Client: My target is the DUF7716 domain-containing protein from Gottfriedia acidiceleris, possibly just one domain of it: MKNLVELRDLLINTSDFQWNDSLFLPNGEKWDLNSSCYLFDIDELDDNEEIPNFAVENNYCYVLNVADIQDIVVNVKQQRAECSES

The starting binder is a nanobody: QVQLQESGGGLVQPGGSLRLSCAASGRIFRFRSMGWFRQAPGKGREFVASIALINGSIDYTDSVKGRFTISRDNAKNTMYLQMNNLKPEDTATYYCARGVSRFLRRDSSRYDHWGQGTQVTVSS

Predicted structure:
Amino acid sequence: MKNLVELRDLLINTSDFQWNDSLFLPNGEKWDLNSSCYLFDIDELDDNEEIPNFAVENNYCYVLNVADIQDIVVNVKQQRAECSES
Amino acid sequence: QVQLQESGGGLVQPGGSLRLSCAASGRIFRFRSMGWFRQAPGKGREFVASIALINGSIDYTDSVKGRFTISRDNAKNTMYLQMNNLKPEDTATYYCARGVSRFLRRDSSRYDHWGQGTQVTVSS
């Protein structure tokens, strides 16, 4: 099942997303907060697939797992707690 | 859905060797990591070793460095832990697990699938 969200939403509301999903982004583009993120649970892949058909058909590439994004966001918030003035 | 099955445990004398296997049924995914943990009676689950599947990077807890070797056979979908120069403090139930991260992680909370465990007993 495909799941498309903006990168902004994934980063801001990261705890609302399933940690066991993988993140795909449009290949060949510079990514920004408006970029379309495809989230997919790799346990739902068919036996002969390495990435979901939506990603192949729409030229999305694997970037990171959602669990990795969540860990990155937590680490950034911890570092920025000392610099919360802006 | 992935299922993991450990084998190769047993009783061995100090200084001996064992090789544990973790056979996976289903997809591991090359952008995930795999790990070995162990749990002695009355203690929490302790990290032993991990391997990142995309590039083969490996991490070991300090007490096993130089004695244990983690490896993987992608064709057989199997991970191994070669344990040499075994000591009584290595006695535990050993578990293999699939990580949710592409990176090496020591925290058991970063692993989403676990095997049933295999007993390793090191006793004179």

Where does it sit?

Consultant: On an acidic surface of the target, including D41, D43, D47, E50, D68 and D71, with hydrophobic patches at W19, I42, Y62, L64 and A67. The binder meets it through CDR1 and CDR3. Numbering is sequential along each chain, without an antibody scheme. All structures and binding effects here are computed and would need testing at the bench. Each step is compared with the parent sequence, meaning the best design so far.

Client: In the binder, F29 in CDR1 rests against the target's I42 and Y62, while R110 in CDR3 touches W19 and forms a salt bridge with D71. Does F29S/R110E make it a weaker binder?

Consultant: No, it is predicted to be much stronger, and becomes the parent sequence. S29 keeps the I42 contact, the binder's F31 and R32 now reach I42 too, and R32 pairs with D41. The smaller serine may let CDR1 settle closer. E110 sits near the like-charged D71, which hardly explains a gain, but neither mutation is tested alone.

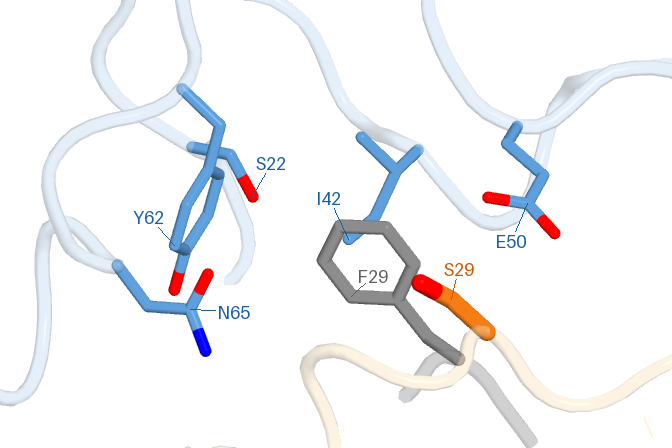
F29S, with the old side chain in gray, the new one in orange, and target residues including I42 and Y62 in blue. The close-ups each come from a single predicted structure, whose polar contacts are dashed; the text follows the consensus of the predictions, so the two can differ.

Client: The binder's F103, in CDR3, lies against the target's L64 and D68. Is F103D a favourable change?

Consultant: No, it is predicted to be highly unfavourable, with no reliable bound structure. Aspartate probably gives up the hydrophobic contact with L64 while bringing a negative charge up to D68.

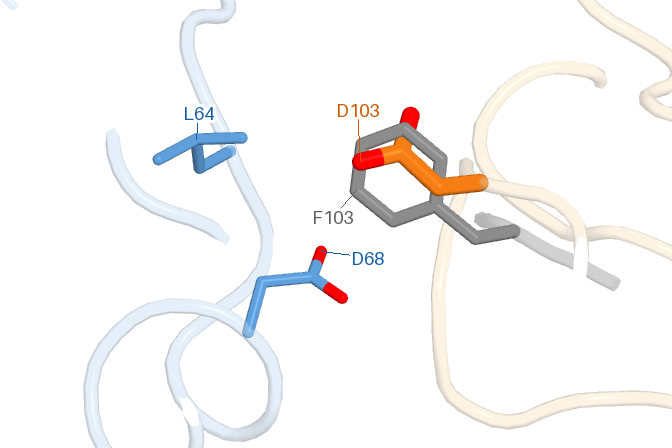
F103D beside the target's L64 and D68.

Client: F31 in CDR1 contacts the target's I42 and Y62, and its backbone hydrogen-bonds to N65. S101 in CDR3 hydrogen-bonds to D68. Is F31Q/S101D worth synthesizing for tighter binding?

Consultant: No, it is expected to bind far worse, and no clear placement emerges. Glutamine is a polar substitute for a packed ring, and aspartate could repel D68. Either might be responsible.

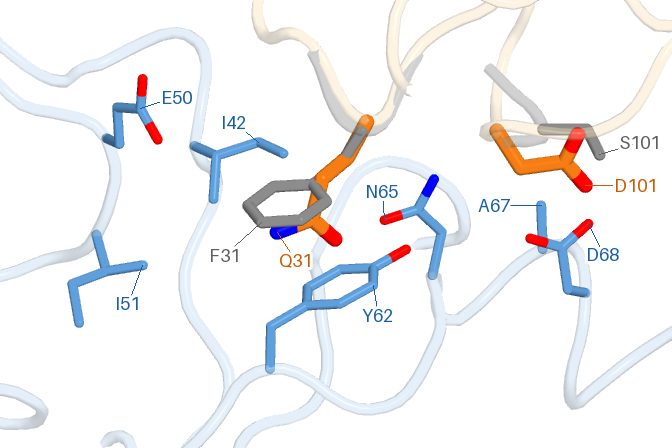
F31Q/S101D laid onto the parent sequence's pose, with target residues including I42, Y62 and D68.

Client: F31L/I54L changes that same ring, along with a CDR2 residue that has no stable target contact. Does it tend to improve or spoil binding?

Consultant: It spoils predicted binding badly, leaving the complex uncertain. Leucine may not fill the space between I42 and Y62 as phenylalanine does, though I54L could also contribute.

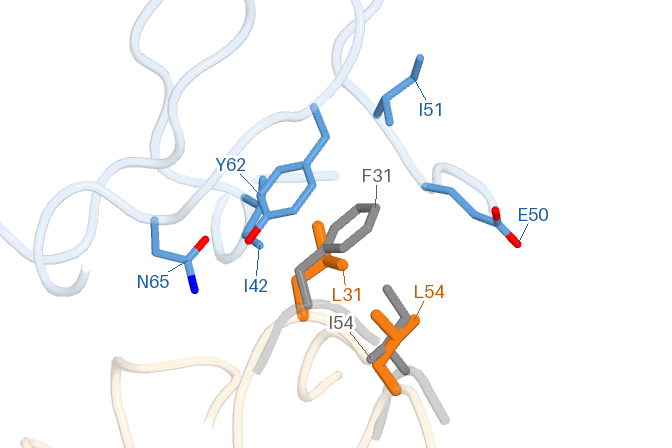
F31L/I54L, with target residues including I42, Y62 and N65.

Client: V100 in CDR3 touches the target's W19, N20 and A67, with a backbone hydrogen bond to N65. What does changing it along with F31, in F31L/V100T, do to affinity?

Consultant: It lowers predicted affinity sharply, again without a dependable structure. Threonine has valine's shape but puts a hydroxyl in a largely nonpolar spot. F31L is shared with the previous step, which makes it a suspect without proving the case.

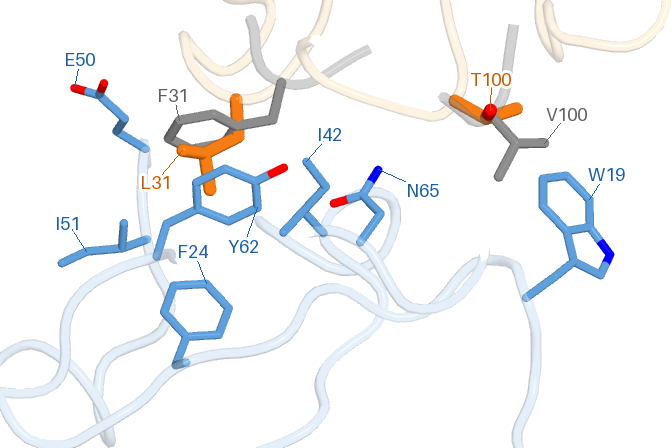
F31L/V100T, with target residues including W19, I42 and Y62.

Client: F103I keeps a hydrophobic residue where the ring meets the target's L64 and D68. Does it weaken the binder?

Consultant: Yes, greatly in the prediction, which finds no convincing way to dock it. With aspartate and isoleucine each failing alone, this position seems to need phenylalanine's size or flat shape as well as its hydrophobicity.

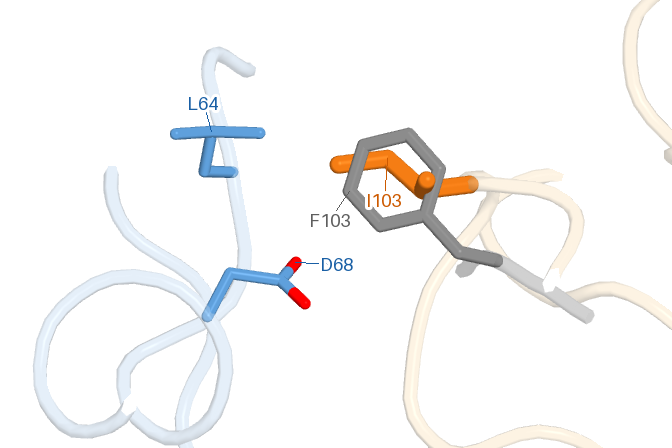
F103I next to the target's L64 and D68.

Client: S29 touches the target's I42. R102 in CDR3 lies along Y62 and L64, hydrogen-bonds to the backbone of V63, and uses its own backbone to bond to D68. Is S29W/R102S favourable?

Consultant: No, the modelled binding is far poorer. S102 only grazes Y62, N65 and D68. W29 reaches I42 and L45, but the binder's F31 and R32 lose I42, and R32 loses D41. Serine is probably too short to replace arginine, and tryptophan may push its neighbours away.

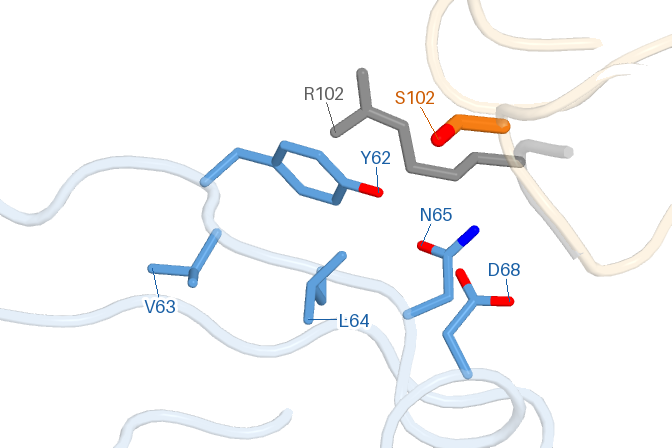
R102S, with the target's Y62, V63, L64, N65 and D68.

Client: G56 in CDR2 makes no lasting contact with the target. Is G56D worth making?

Consultant: Yes, likely so: predicted binding improves, and G56D joins the parent sequence. D56 makes no lasting contact either, so the interface does not explain the gain.

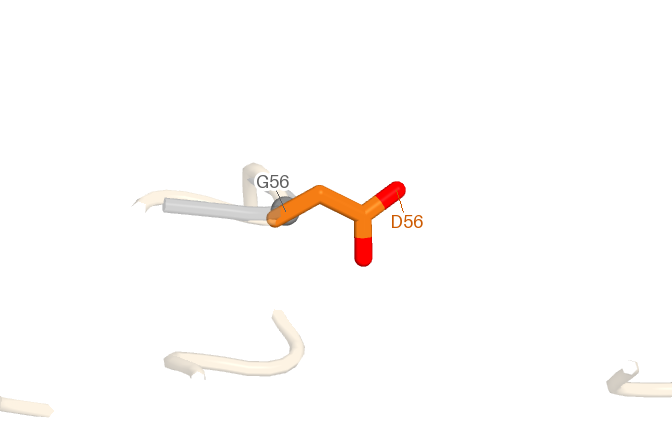
G56D, with no target residue close enough to be drawn.

Client: R102 now rests on the target's Y62 and keeps its backbone bond to D68, and F103 still covers L64 and D68. Does R102F/F103L improve or spoil binding?

Consultant: It is predicted to spoil it considerably. F102 lies against Y62, L64 and D68, but L103 just brushes D68. A ring one position earlier apparently does not compensate, and removing arginine's charge from this acidic site may add to the cost.

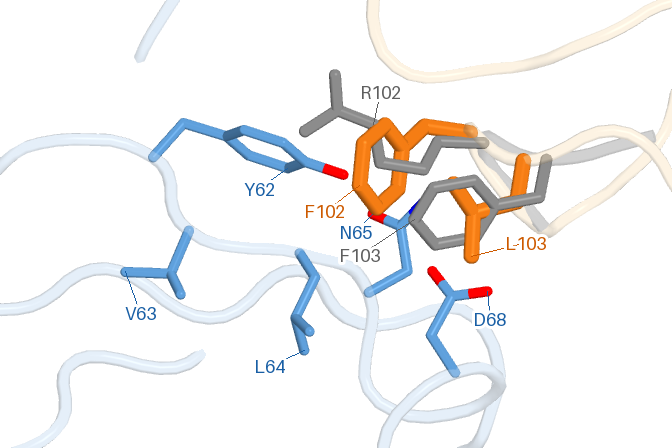
R102F/F103L, with target residues including Y62, L64 and D68.

Client: V100 sits against the target's W19, N20 and A67, and F103 against L64 and D68. What does V100A/F103H do to affinity?

Consultant: Computed affinity drops steeply, and the binder has no well-defined position. Alanine would cover less of W19, and histidine, though aromatic, is smaller and more polar than phenylalanine. Their effects cannot be separated.

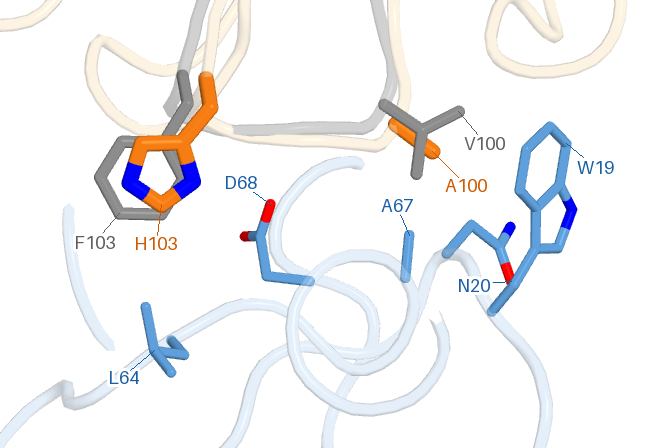
V100A/F103H, with target residues including W19, L64 and A67.

Client: R30 in CDR1 forms a salt bridge with the target's E50, and R102 contacts Y62 and D68. Does R30S/R102G give a weaker binder?

Consultant: Yes, a much weaker one by prediction, with no trustworthy complex. Two positive charges facing an acidic surface disappear, and glycine may also loosen CDR3.

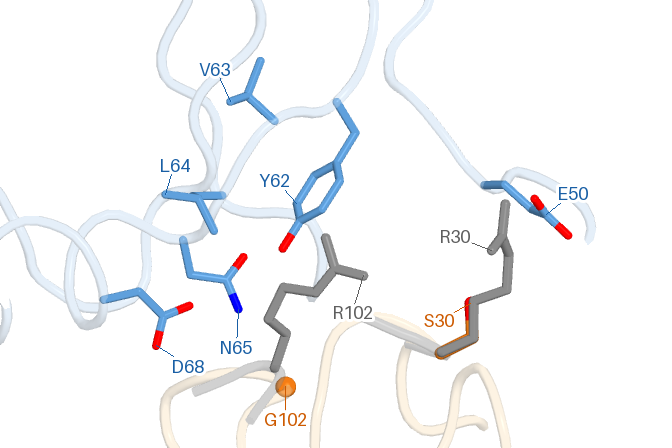
R30S/R102G laid onto the parent sequence's pose, with target residues including E50, Y62 and D68.

Client: R30K/F103L keeps a positive charge at the residue pairing with the target's E50, and replaces the ring on L64 and D68. Is that favourable?

Consultant: No, it is predicted to be very unfavourable, and the binding mode is unresolved. Given the other results at 103, losing the ring could be enough, so this says little about lysine at 30.

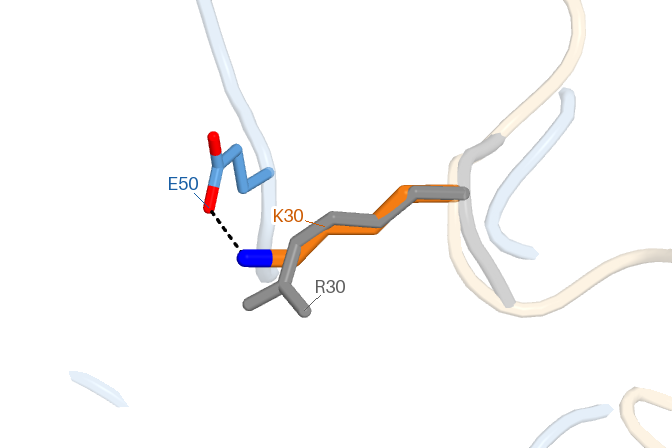
R30K beside the target's E50.

Client: R27 in CDR1 touches the target's D47 and hydrogen-bonds to the backbones of D47 and E49, while S29 touches I42. Is R27H/S29W worth synthesizing?

Consultant: No, it is expected to bind much worse. H27 bonds to the backbones of L45 and D46 instead, and W29 spreads over S22, F24, I42 and Y62. However, the binder's F31 loses I42, and R32 loses its salt bridges to D41 and D43. Both tryptophan variants thus suggest that bulk at 29 gains contacts at its neighbours' expense.

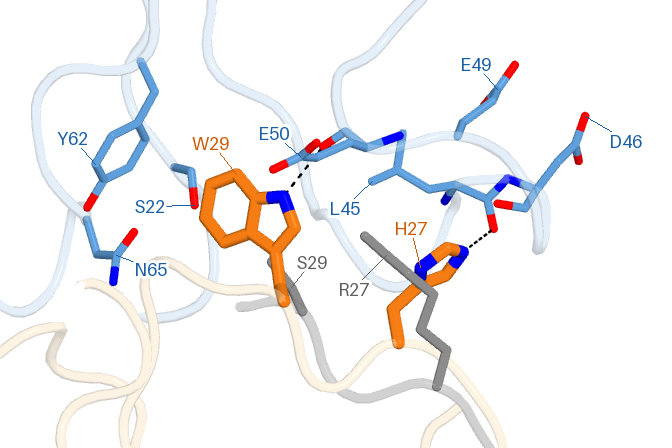
R27H/S29W, with target residues including L45, D46 and Y62.

Client: R27 has those same bonds to the target's D47 and E49, and D112 in CDR3 rests on W19. Does R27K/D112N improve or spoil binding?

Consultant: It improves predicted binding, and both mutations enter the parent sequence. K27 still touches D47 and bonds to it through its own backbone. N112 keeps W19 and adds a hydrogen bond to N20, as does the binder's R98. D112 lay near the target's D43 in the starting design, so removing its charge may help, though the credit belongs to the pair.

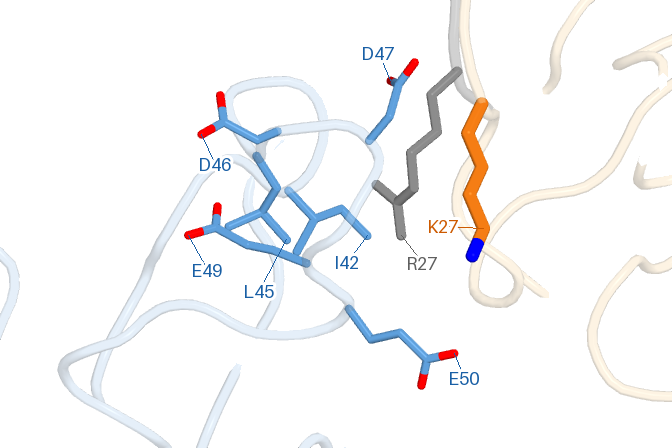
R27K, with target residues including D46, D47 and E49.

Client: G26 in CDR1 only skims the target's D47, and S29 contacts I42. What does G26L/S29Y do to affinity?

Consultant: It lowers it substantially in the prediction. Y29 touches I42 and L45, and L26 finds no stable partner. The binder's K27 lets go of D47, and R30 loses its salt bridge to E50. Either larger side chain could be displacing the loop.

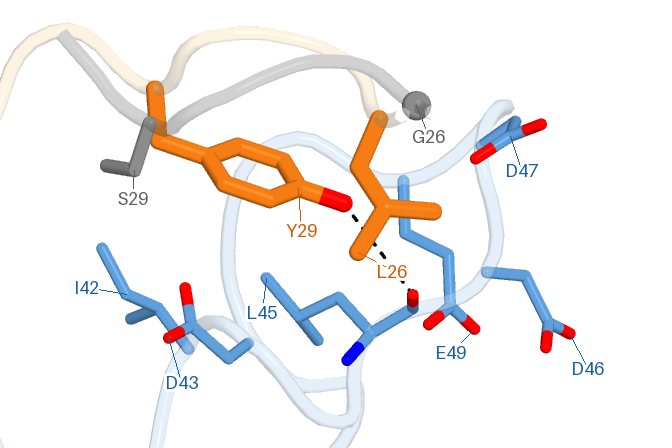
G26L/S29Y, with target residues including I42, L45 and D47.

Client: V100 lies on the target's W19 and A67. R102 lies on Y62 and hydrogen-bonds to V63 and D68. Does V100T/R102Y weaken the binder?

Consultant: Yes, markedly, according to the prediction. T100 keeps W19 but loses A67, and Y102 keeps Y62 and D68 but loses the bond to V63's backbone. The binder's R98 also loses N20. A ring seemingly cannot replace arginine's hydrogen bonding, although threonine may share the blame.

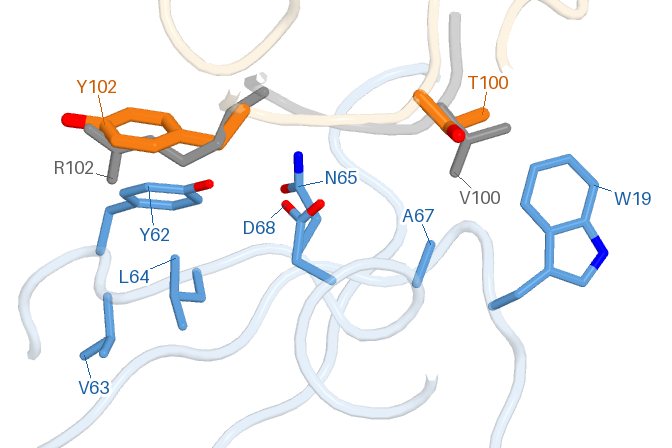
V100T/R102Y, with target residues including W19, Y62, V63 and A67.

Client: S29T adds one methyl group to the serine touching the target's I42. Is it favourable?

Consultant: No, computed binding is far worse. T29 still touches I42, but hydrogen bonds vanish from the binder's K27 to D47, and from R98 and N112 to N20. The position appears so tight that even a branch shifts the fit, which agrees with the results for the larger residues.

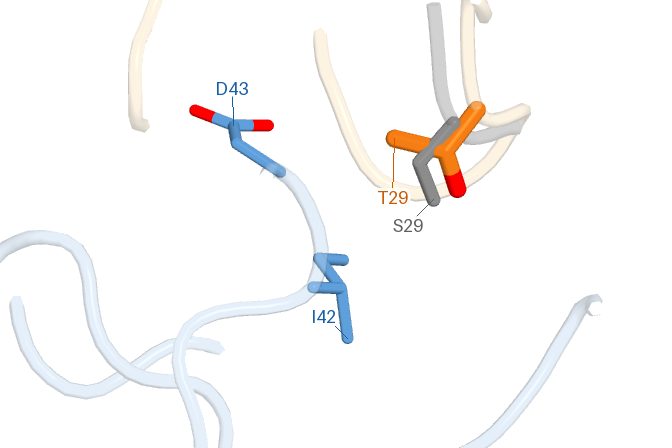
S29T beside the target's I42 and D43.

Client: F31 contacts the target's I42, Y62 and N65. R98 in CDR3 hydrogen-bonds to N20 and forms a salt bridge with D43. Is F31S/R98S worth making?

Consultant: No, predicted binding is much poorer, with no settled structure. Serines would probably replace neither the ring's packing nor the arginine's reach and charge.

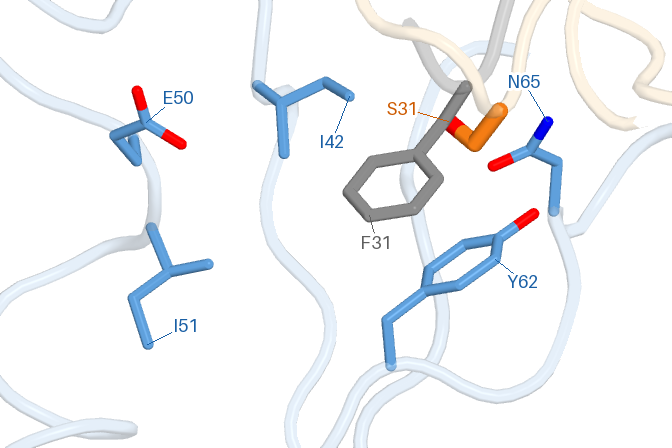
F31S, with target residues including I42, Y62 and N65.

Client: F31Y/R98G keeps a ring against the target's I42 and Y62, and removes the side chain reaching N20 and D43. Does it improve or spoil binding?

Consultant: It spoils modelled binding severely, and no credible complex forms. The added hydroxyl may not fit, or losing the arginine may be sufficient, so tyrosine itself remains an open question.

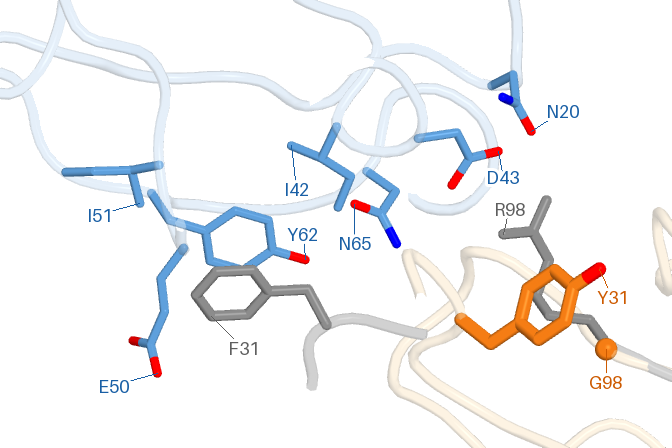
F31Y/R98G laid onto the parent sequence's pose, with target residues including N20, I42, D43 and Y62.

Client: Which design is best overall?

Consultant: The one carrying R27K/F29S/G56D/R110E/D112N, which has a confidently modelled interface and is predicted to bind far better than the start: QVQLQESGGGLVQPGGSLRLSCAASGKISRFRSMGWFRQAPGKGREFVASIALINDSIDYTDSVKGRFTISRDNAKNTMYLQMNNLKPEDTATYYCARGVSRFLRRDSSEYNHWGQGTQVTVSS

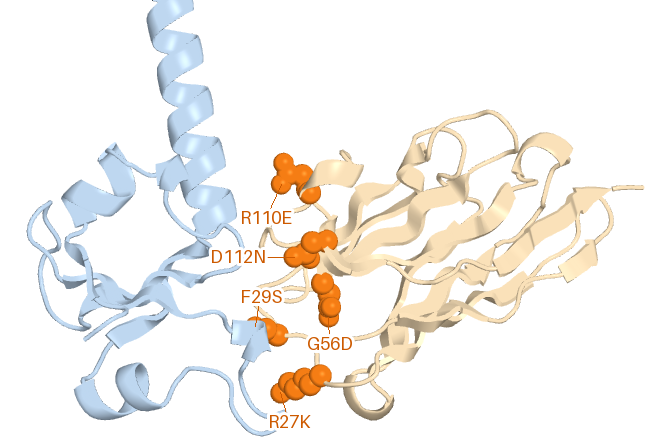
The whole final complex, with the target in pale blue, the binder in pale orange and the side chains that differ from the start as orange spheres.

Client: What does this target want from a binder?

Consultant: The predictions favour hydrophobic contacts surrounded by positive charges. In the binder, that means phenylalanine at 31 against I42 and Y62, valine at 100 against W19 and A67, and phenylalanine at 103 against L64. The evidence is firmest for F103, since F31 and V100 change only alongside other mutations.

Around these, the preferred design has the binder's R30 pairing with E50, R32 with D41 and D43, R98 with D43, and R105 with D68 and D71. Its R102 lies along Y62 and bonds to V63's backbone, S101 bonds to D68, and a neutral N112 bonds to N20. Position 29 does best as a small, unbranched serine.

The predictions argue against enlarging 29, replacing the rings at 31 and 103, or stripping out the arginines at 30, 98 and 102. Acidic residues facing D68 also fare poorly, but charge is not a complete guide: the best design carries E110 near D71, and D56 helps without any stable contact.